# Variants of a minibinder against a bacterial BON domain-containing protein

The target is a bacterial BON domain-containing protein.

Target sequence: MTETTRDRSSDPSRYEIRISGRLAPRWVAWFDGMTLTTAGDGTTVLAGPVADQAALHGVLARIRDLGLPLVSVTRLDADPPRSSSRPR

Starting binder: SEEEEKEFFELYDKEAEEVGYEDEEVERIAKEYAKKARGMAYAIYLMYKGEGLTPRRSIRLFLEHLKENAKTKSLSEIRLDFVNYMAELHQ

Computed backbone of the complex, before any changes:
């Protein structure tokens, strides 16, 4: 009755995108579905779920359109849960 | 909308040609920056138009900001400074 399929993990990946400089909090509305935190070191962190690769490129395009200096893009679940899928 | 975007960029390009410069190097750099940052200019307008920002005012604030900073700052610095300036102006 419970199947042992490999494709049950369809939750969107979470990303952390760091931008150099302070970005006023109201700009969170420009980055649909993400949170915005300004750090004391003069960086801004956008964090949240990103549905797929196209959505990621959409967020990056919005950053590019504003010309914000991109520091890093980090996938927060780089080590997926222990499932049947192993890196080969 | 498509019509709004077209009208915005027609005005942007016209206003960019009308900026007066006293320094040839500033003119060269600022005009290069204005071409590269057309998308940013529109994004800023879209962000604040619901708060009374008009296309002409948005464009003039941005182009004057470019003129004032083109010789001393990179475009990346100018973009971030302007994003924050507009947020302060509208709060």
């Amino acid at each position: 009755m419970t199947e042992t399929t490999r494709d049950r993990s369809s939750d969107p990946s979470r990303y952390e995108i760091r931008i150099s400089g302070r970005l006023a909090p109201r700009w969170v509305a420009w980055f649909d579905g993400m949170t915005l935190t300004t750090a004391g070191d003069g960086t801004t962190v956008l964090a949240g779920p990103v549905a797929d690769q196209a959505a990621l490129h959409g967020v990056l395009a919005r950053i590019r359109d504003l010309g914000l200096p991109l520091v890093s893009v980090t996938r927060l679940d780089a080590d997926p849960p222990r499932s049947s899928s192993r890196p080969r | 909308s498509e019509e709004e975007e077209k009208e915005f960029f027609e005005l942007y390009d016209k206003e960019a040609e009308e900026v007066g410069y006293e320094d040839e190097e500033v003119e060269r750099i600022a005009k290069e920056y204005a071409k590269k940052a057309r998308g940013m200019a529109y994004a800023i307008y879209l962000m604040y138009k619901g708060e009374g920002l008009t296309p002409r005012r948005s464009i003039r604030l941005f182009l004057e900001h470019l003129k004032e900073n083109a010789k001393t700052k990179s475009l990346s610095e100018i973009r971030l400074d302007f994003v924050n300036y507009m947020a302060e102006l509208h709060q």

All structures and binding effects here are computed estimates that await experimental testing.

## 1. Y48D

Binder Y48, in helix 2, rests against target R26. Replacing it with aspartate is predicted to be deleterious, so the starting design remains the incumbent. The variant has no reliably modelled complex. Although aspartate complements arginine's charge, it probably cannot replace the broad surface of an aromatic ring.

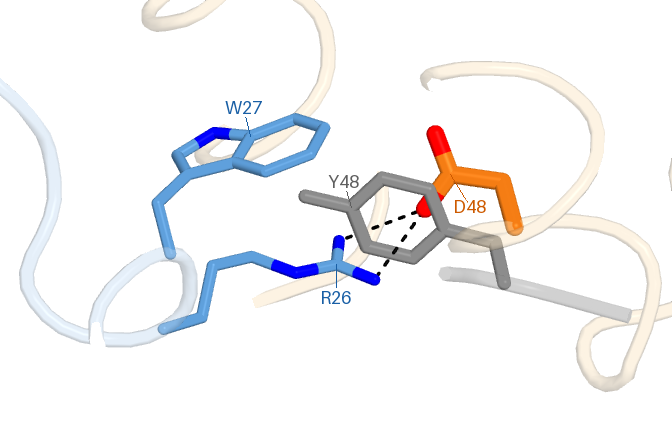
Y48D beside target R26 and W27, with the old side chain gray, the new one orange and target residues blue. Dashes in these pictures mark polar contacts in a single prediction; some don't hold up in repeat predictions, and the text doesn't count them.

## 2. M40W + Y48F + R79G

Binder M40, in helix 2, touches target L66, and R79, in helix 4, touches target G67. Both hydrogen-bond to the target's D65 backbone, while Y48 meets target R26. The combination is predicted to be deleterious and yields no dependable binding geometry. Crowding by tryptophan or helix destabilization by glycine could contribute.

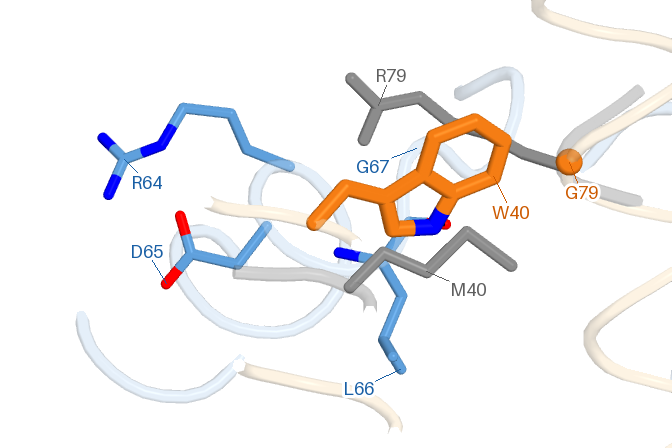
M40W and R79G near target D65, L66 and G67.

## 3. E51D + N84R + Q91I

Binder loop residue E51 forms a salt bridge with target R26, which the terminal Q91 only grazes. N84, in helix 4, hydrogen-bonds to the target backbone at R22 and A24. The predicted effect is deleterious, and the binder's placement becomes uncertain. Shortening the acid or replacing the compact amide may break these distance-sensitive interactions.

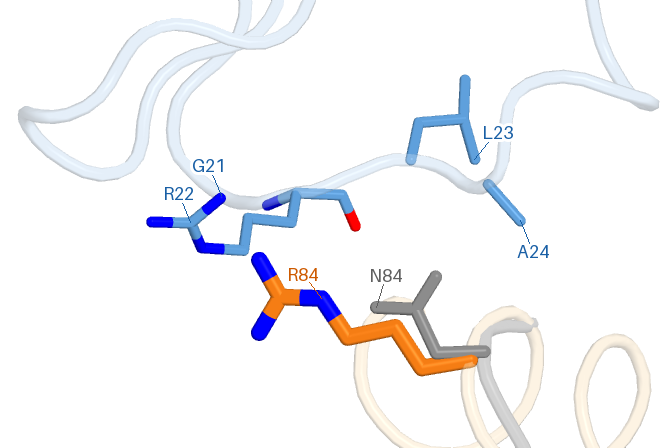
N84R, overlaid on the incumbent's pose, near target R22 and A24.

## 4. R79E + L80K + N84H

Along binder helix 4, R79 and N84 hydrogen-bond to the target backbone, and L80 lies against target G21 and L68. This variant is predicted to be deleterious. No trustworthy complex emerges, but placing a charged lysine in a nonpolar contact is one plausible cost.

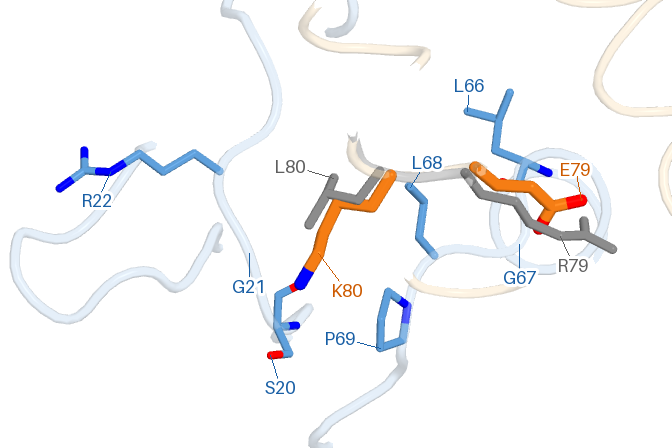
R79E and L80K, overlaid on the incumbent's pose, near target G21, G67 and L68.

## 5. A43W + Y48D + N84W

In binder helix 2, A43 meets target W30 and Y48 meets target R26, while N84 bonds to the target's R22 and A24 backbone. Together the mutations are predicted to be deleterious, with no well-defined docking. Y48D is already unfavorable alone, so the tryptophans cannot be judged separately.

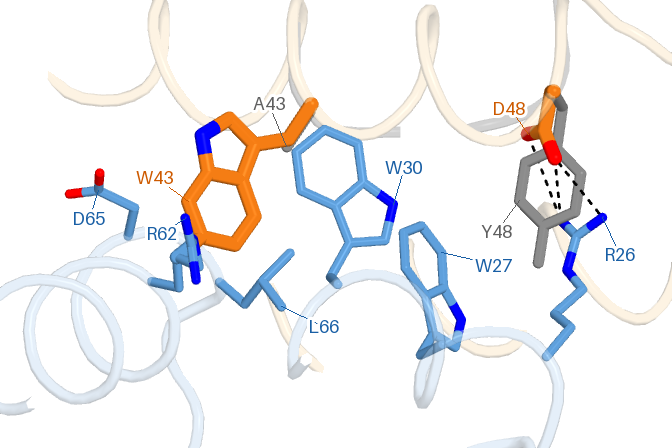
A43W and Y48D near target R26, W27 and W30.

## 6. M40Y

Binder M40 contacts target L66 and shares a main-chain hydrogen bond with target D65. Tyrosine here is predicted to be deleterious. The complex cannot be modelled with confidence, perhaps because a rigid ring fits poorly where a flexible aliphatic chain can adapt.

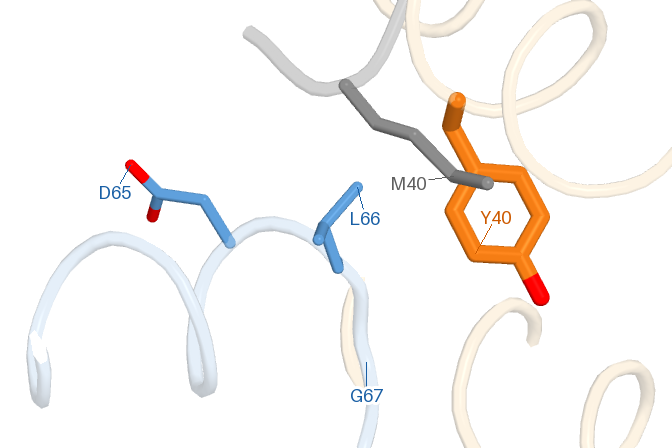
M40Y beside target D65, L66 and G67.

## 7. A43E + I44Y + R79V

Binder A43 and I44, in helix 2, touch target W30 and W27 respectively, and R79 engages target D65 and G67. The set is predicted to be neutral and is not kept. E43 now meets target L66, and V79 retains only the G67 contact. Y44 stays against target W27 and hydrogen-bonds to the L66 backbone, possibly offsetting the bond lost with R79.

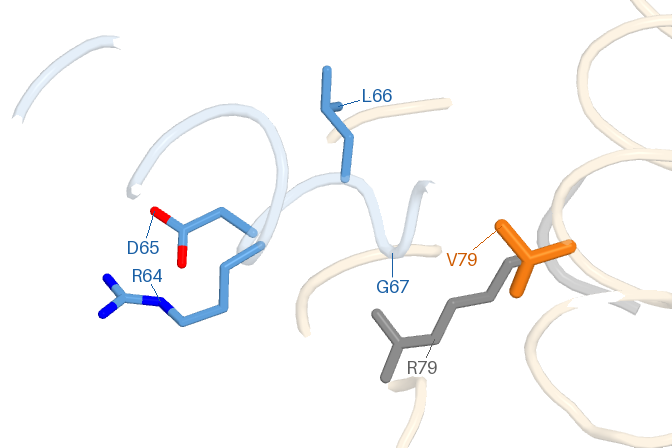
R79V near target D65 and G67.

## 8. M40L + R79K + L80I

Binder M40 and R79 bond to the target's D65 backbone and touch its L66 and G67 respectively, while L80 meets target G21 and L68. With a neutral predicted effect, the incumbent stands. L40 and K79 keep the L66 and G67 contacts but lose the hydrogen bonds, and I80 shifts to target S20. A new backbone hydrogen bond between binder M47 and target R26 may compensate.

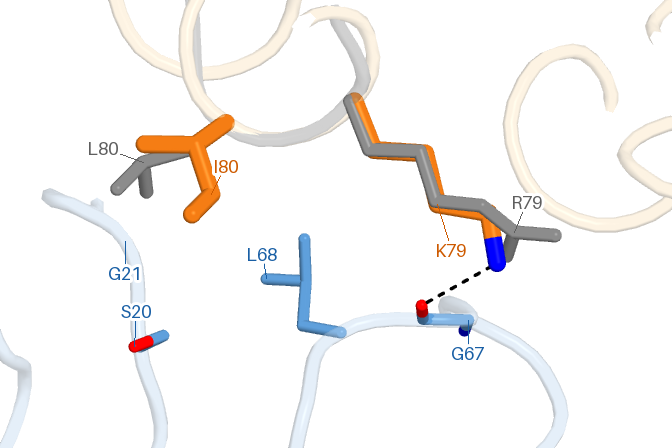
R79K and L80I near target S20 and G67, with the incumbent overlaid on the new pose.

## 9. Y48Q + L80Y + V83M

Binder V83, in helix 4, sits against target L23 and W27. Y48 contacts target R26, and L80 contacts target G21 and L68. Changing all three is predicted to be deleterious and leaves the binding mode unresolved. Loss of the ring at 48 or excess bulk on helix 4 could be responsible.

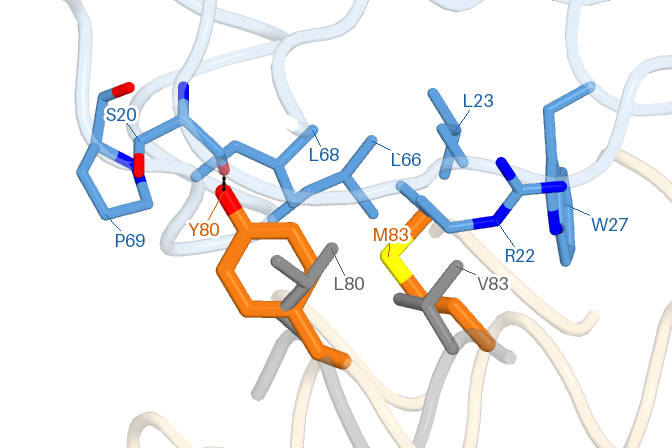
L80Y and V83M near target L23, W27 and L68.

## 10. H90Y

Binder H90, at the end of helix 4, makes a backbone hydrogen bond with target R26. The mutation is predicted to be neutral and is not carried forward. Y90 makes the same bond, which probably depends little on the side chain.

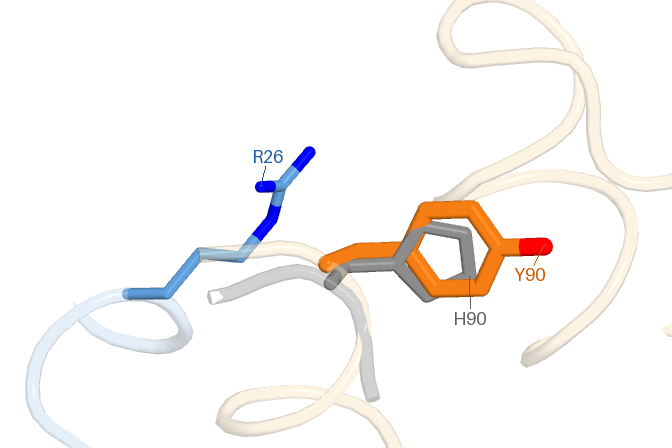
H90Y beside target R26.

## 11. G39R

Binder G39, in helix 2, makes only glancing contact with target D65. Arginine is predicted to be strongly beneficial, and this variant becomes the incumbent. R39 forms a salt bridge with target D65, and binder V83 gains a backbone hydrogen bond to target W27. These gains apparently outweigh the nearby positive charge of target R64. Replacing a flexible glycine may also steady the helix.

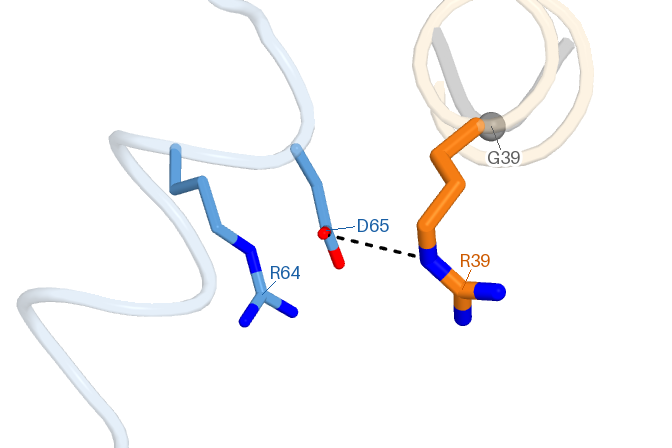
G39R beside target R64 and D65.

## 12. Y21F + R79N + L80I

In the new incumbent, loop residue Y21 has no persistent target contact, R79 touches target G67, and L80 touches target G21. The variant is predicted to be neutral and is set aside. I80 additionally reaches target R22, L23 and L68, and binder S76 meets target P69, but N79 only skims the target. Target W27 loses its contact with binder Y48 and its hydrogen bond with V83, so gains and losses may cancel.

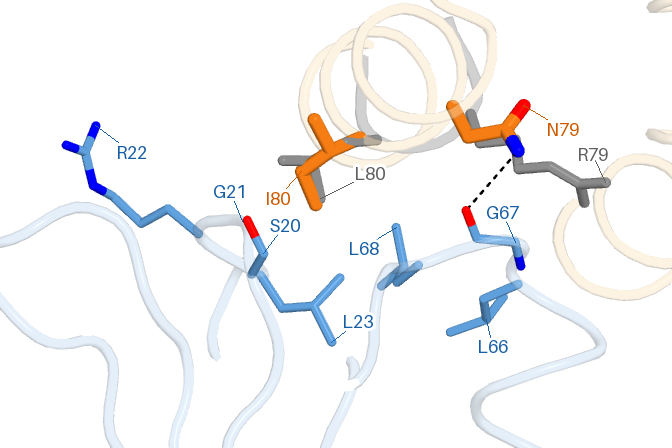
L80I and R79N near target G21, L23, G67 and L68.

## 13. I44V + R79N + V83L

Binder I44 contacts target W27, R79 contacts target G67, and V83 lies against target L23 and W27. This combination is predicted to be strongly beneficial, and all three mutations join G39R in the incumbent.

L83 keeps valine's interactions and extends to target L66 and L68. N79 hydrogen-bonds to the target's G67 backbone, V44 still touches target W27, and binder S76 meets target P69. The longer leucine plausibly fills the hydrophobic patch better, although no variant isolates its contribution.

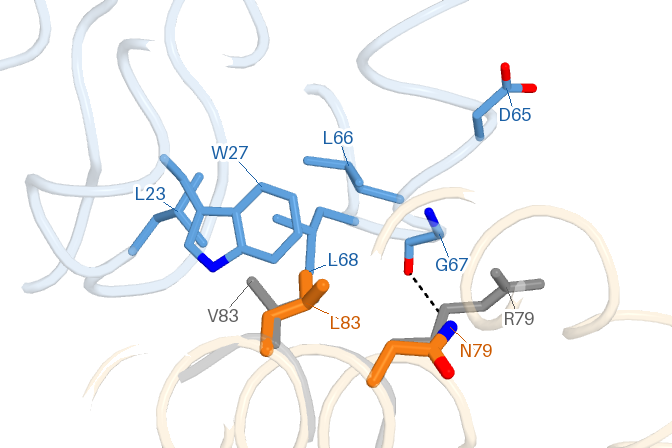
V83L and R79N among target L23, W27, L66, G67 and L68.

## 14. L80I

Binder L80 now nestles against target G21, L23 and L68. Its isomer is predicted to be neutral, so leucine stays. I80 preserves those contacts and adds target R22, suggesting that either branched hydrophobic shape serves here.

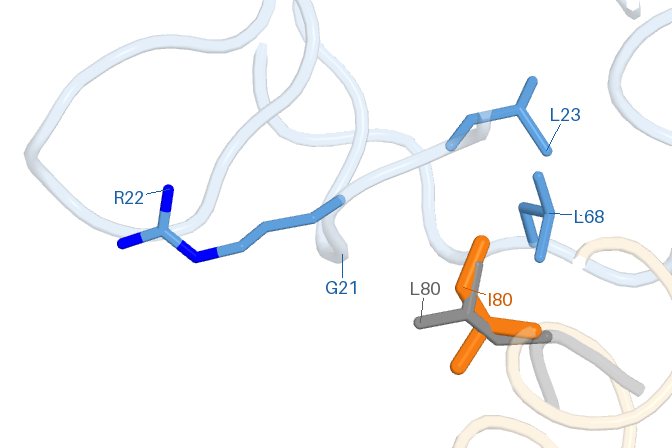
L80I beside target G21, R22, L23 and L68.

## 15. L46V + L83W + A87M

Binder L46, in helix 2, touches target W30. In helix 4, L83 spans target L23, W27, L66 and L68, while A87 brushes target A24, R26 and W27. The prediction is strongly deleterious, and the incumbent is retained. No credible complex remains to inspect, but the larger residues at 83 and 87 may overfill the interface.

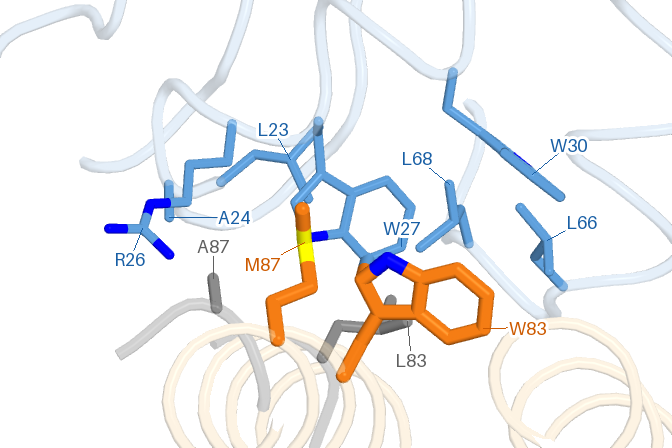
L83W and A87M near target L23, A24, W27 and L66.

## 16. L46M + Y48E + L83E

Binder L46 contacts target W30, Y48 lies along target R26 and W27, and L83 occupies the hydrophobic patch. These mutations are predicted to be strongly deleterious and are not adopted.

E48 forms a salt bridge with target R26, E83 touches and hydrogen-bonds to target W27, and binder S76 bonds to the target's G67 backbone. However, position 83 loses the target's leucines, M46 makes no lasting contact, and binder M47 leaves target A29. The new polar bonds probably cannot repay the lost packing and the cost of putting a carboxylate in nonpolar surroundings.

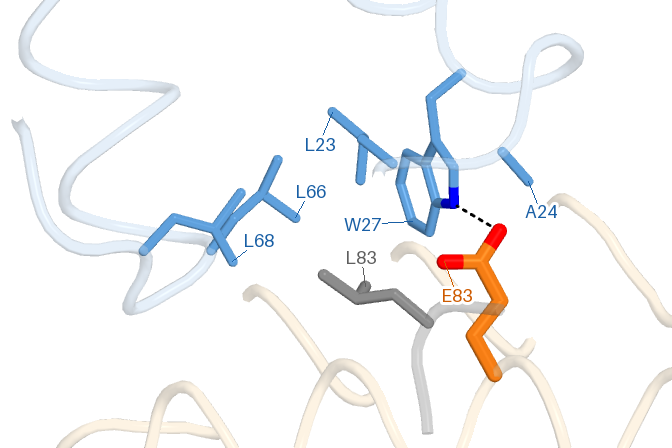
L83E near target L23, W27, L66 and L68.

## The final design and what the target favors

Variant 13 ranks best overall. It carries G39R + I44V + R79N + V83L, has a confidently modelled interface, and is predicted to bind far better than the starting design.

Final binder: SEEEEKEFFELYDKEAEEVGYEDEEVERIAKEYAKKARRMAYAVYLMYKGEGLTPRRSIRLFLEHLKENAKTKSLSEINLDFLNYMAELHQ

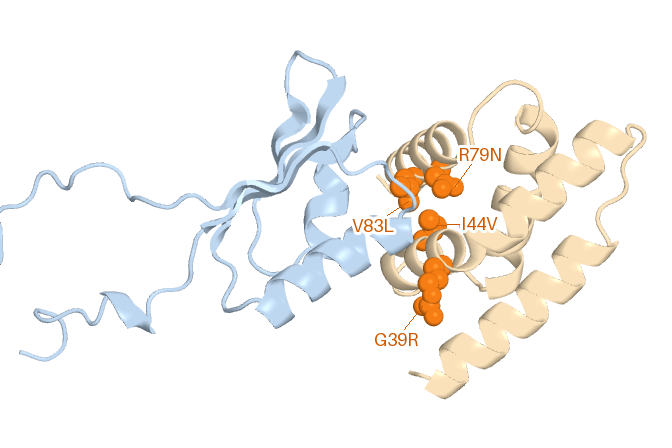
The final complex, with the target pale blue, the binder pale orange and side chains that differ from the start as orange spheres.

The predictions favor a hydrophobic center built from binder helices 2 and 4. Leucine at 83 spans target L23, W27, L66 and L68, supported by leucine or isoleucine at 80. Binder A43 and L46 cover target W30, V44 and M47 meet target W27, and an aliphatic chain at 40 suits target L66.

Around this center, they favor arginine at 39 beside target D65, the clearest single gain, although the final model shows contact there without the salt bridge. Binder Y48 and E51 offer target R26 a ring and a counter-charge, while asparagines at 79 and 84 hydrogen-bond to the target's loop backbones.

The predictions disfavor tyrosine at binder position 40 and aspartate at 48, each tested alone. Combined mutations suggest, less firmly, avoiding charged or aromatic residues at 80 and 83 and bulky replacements for N84. Polar bonds appear most useful when the hydrophobic packing stays intact.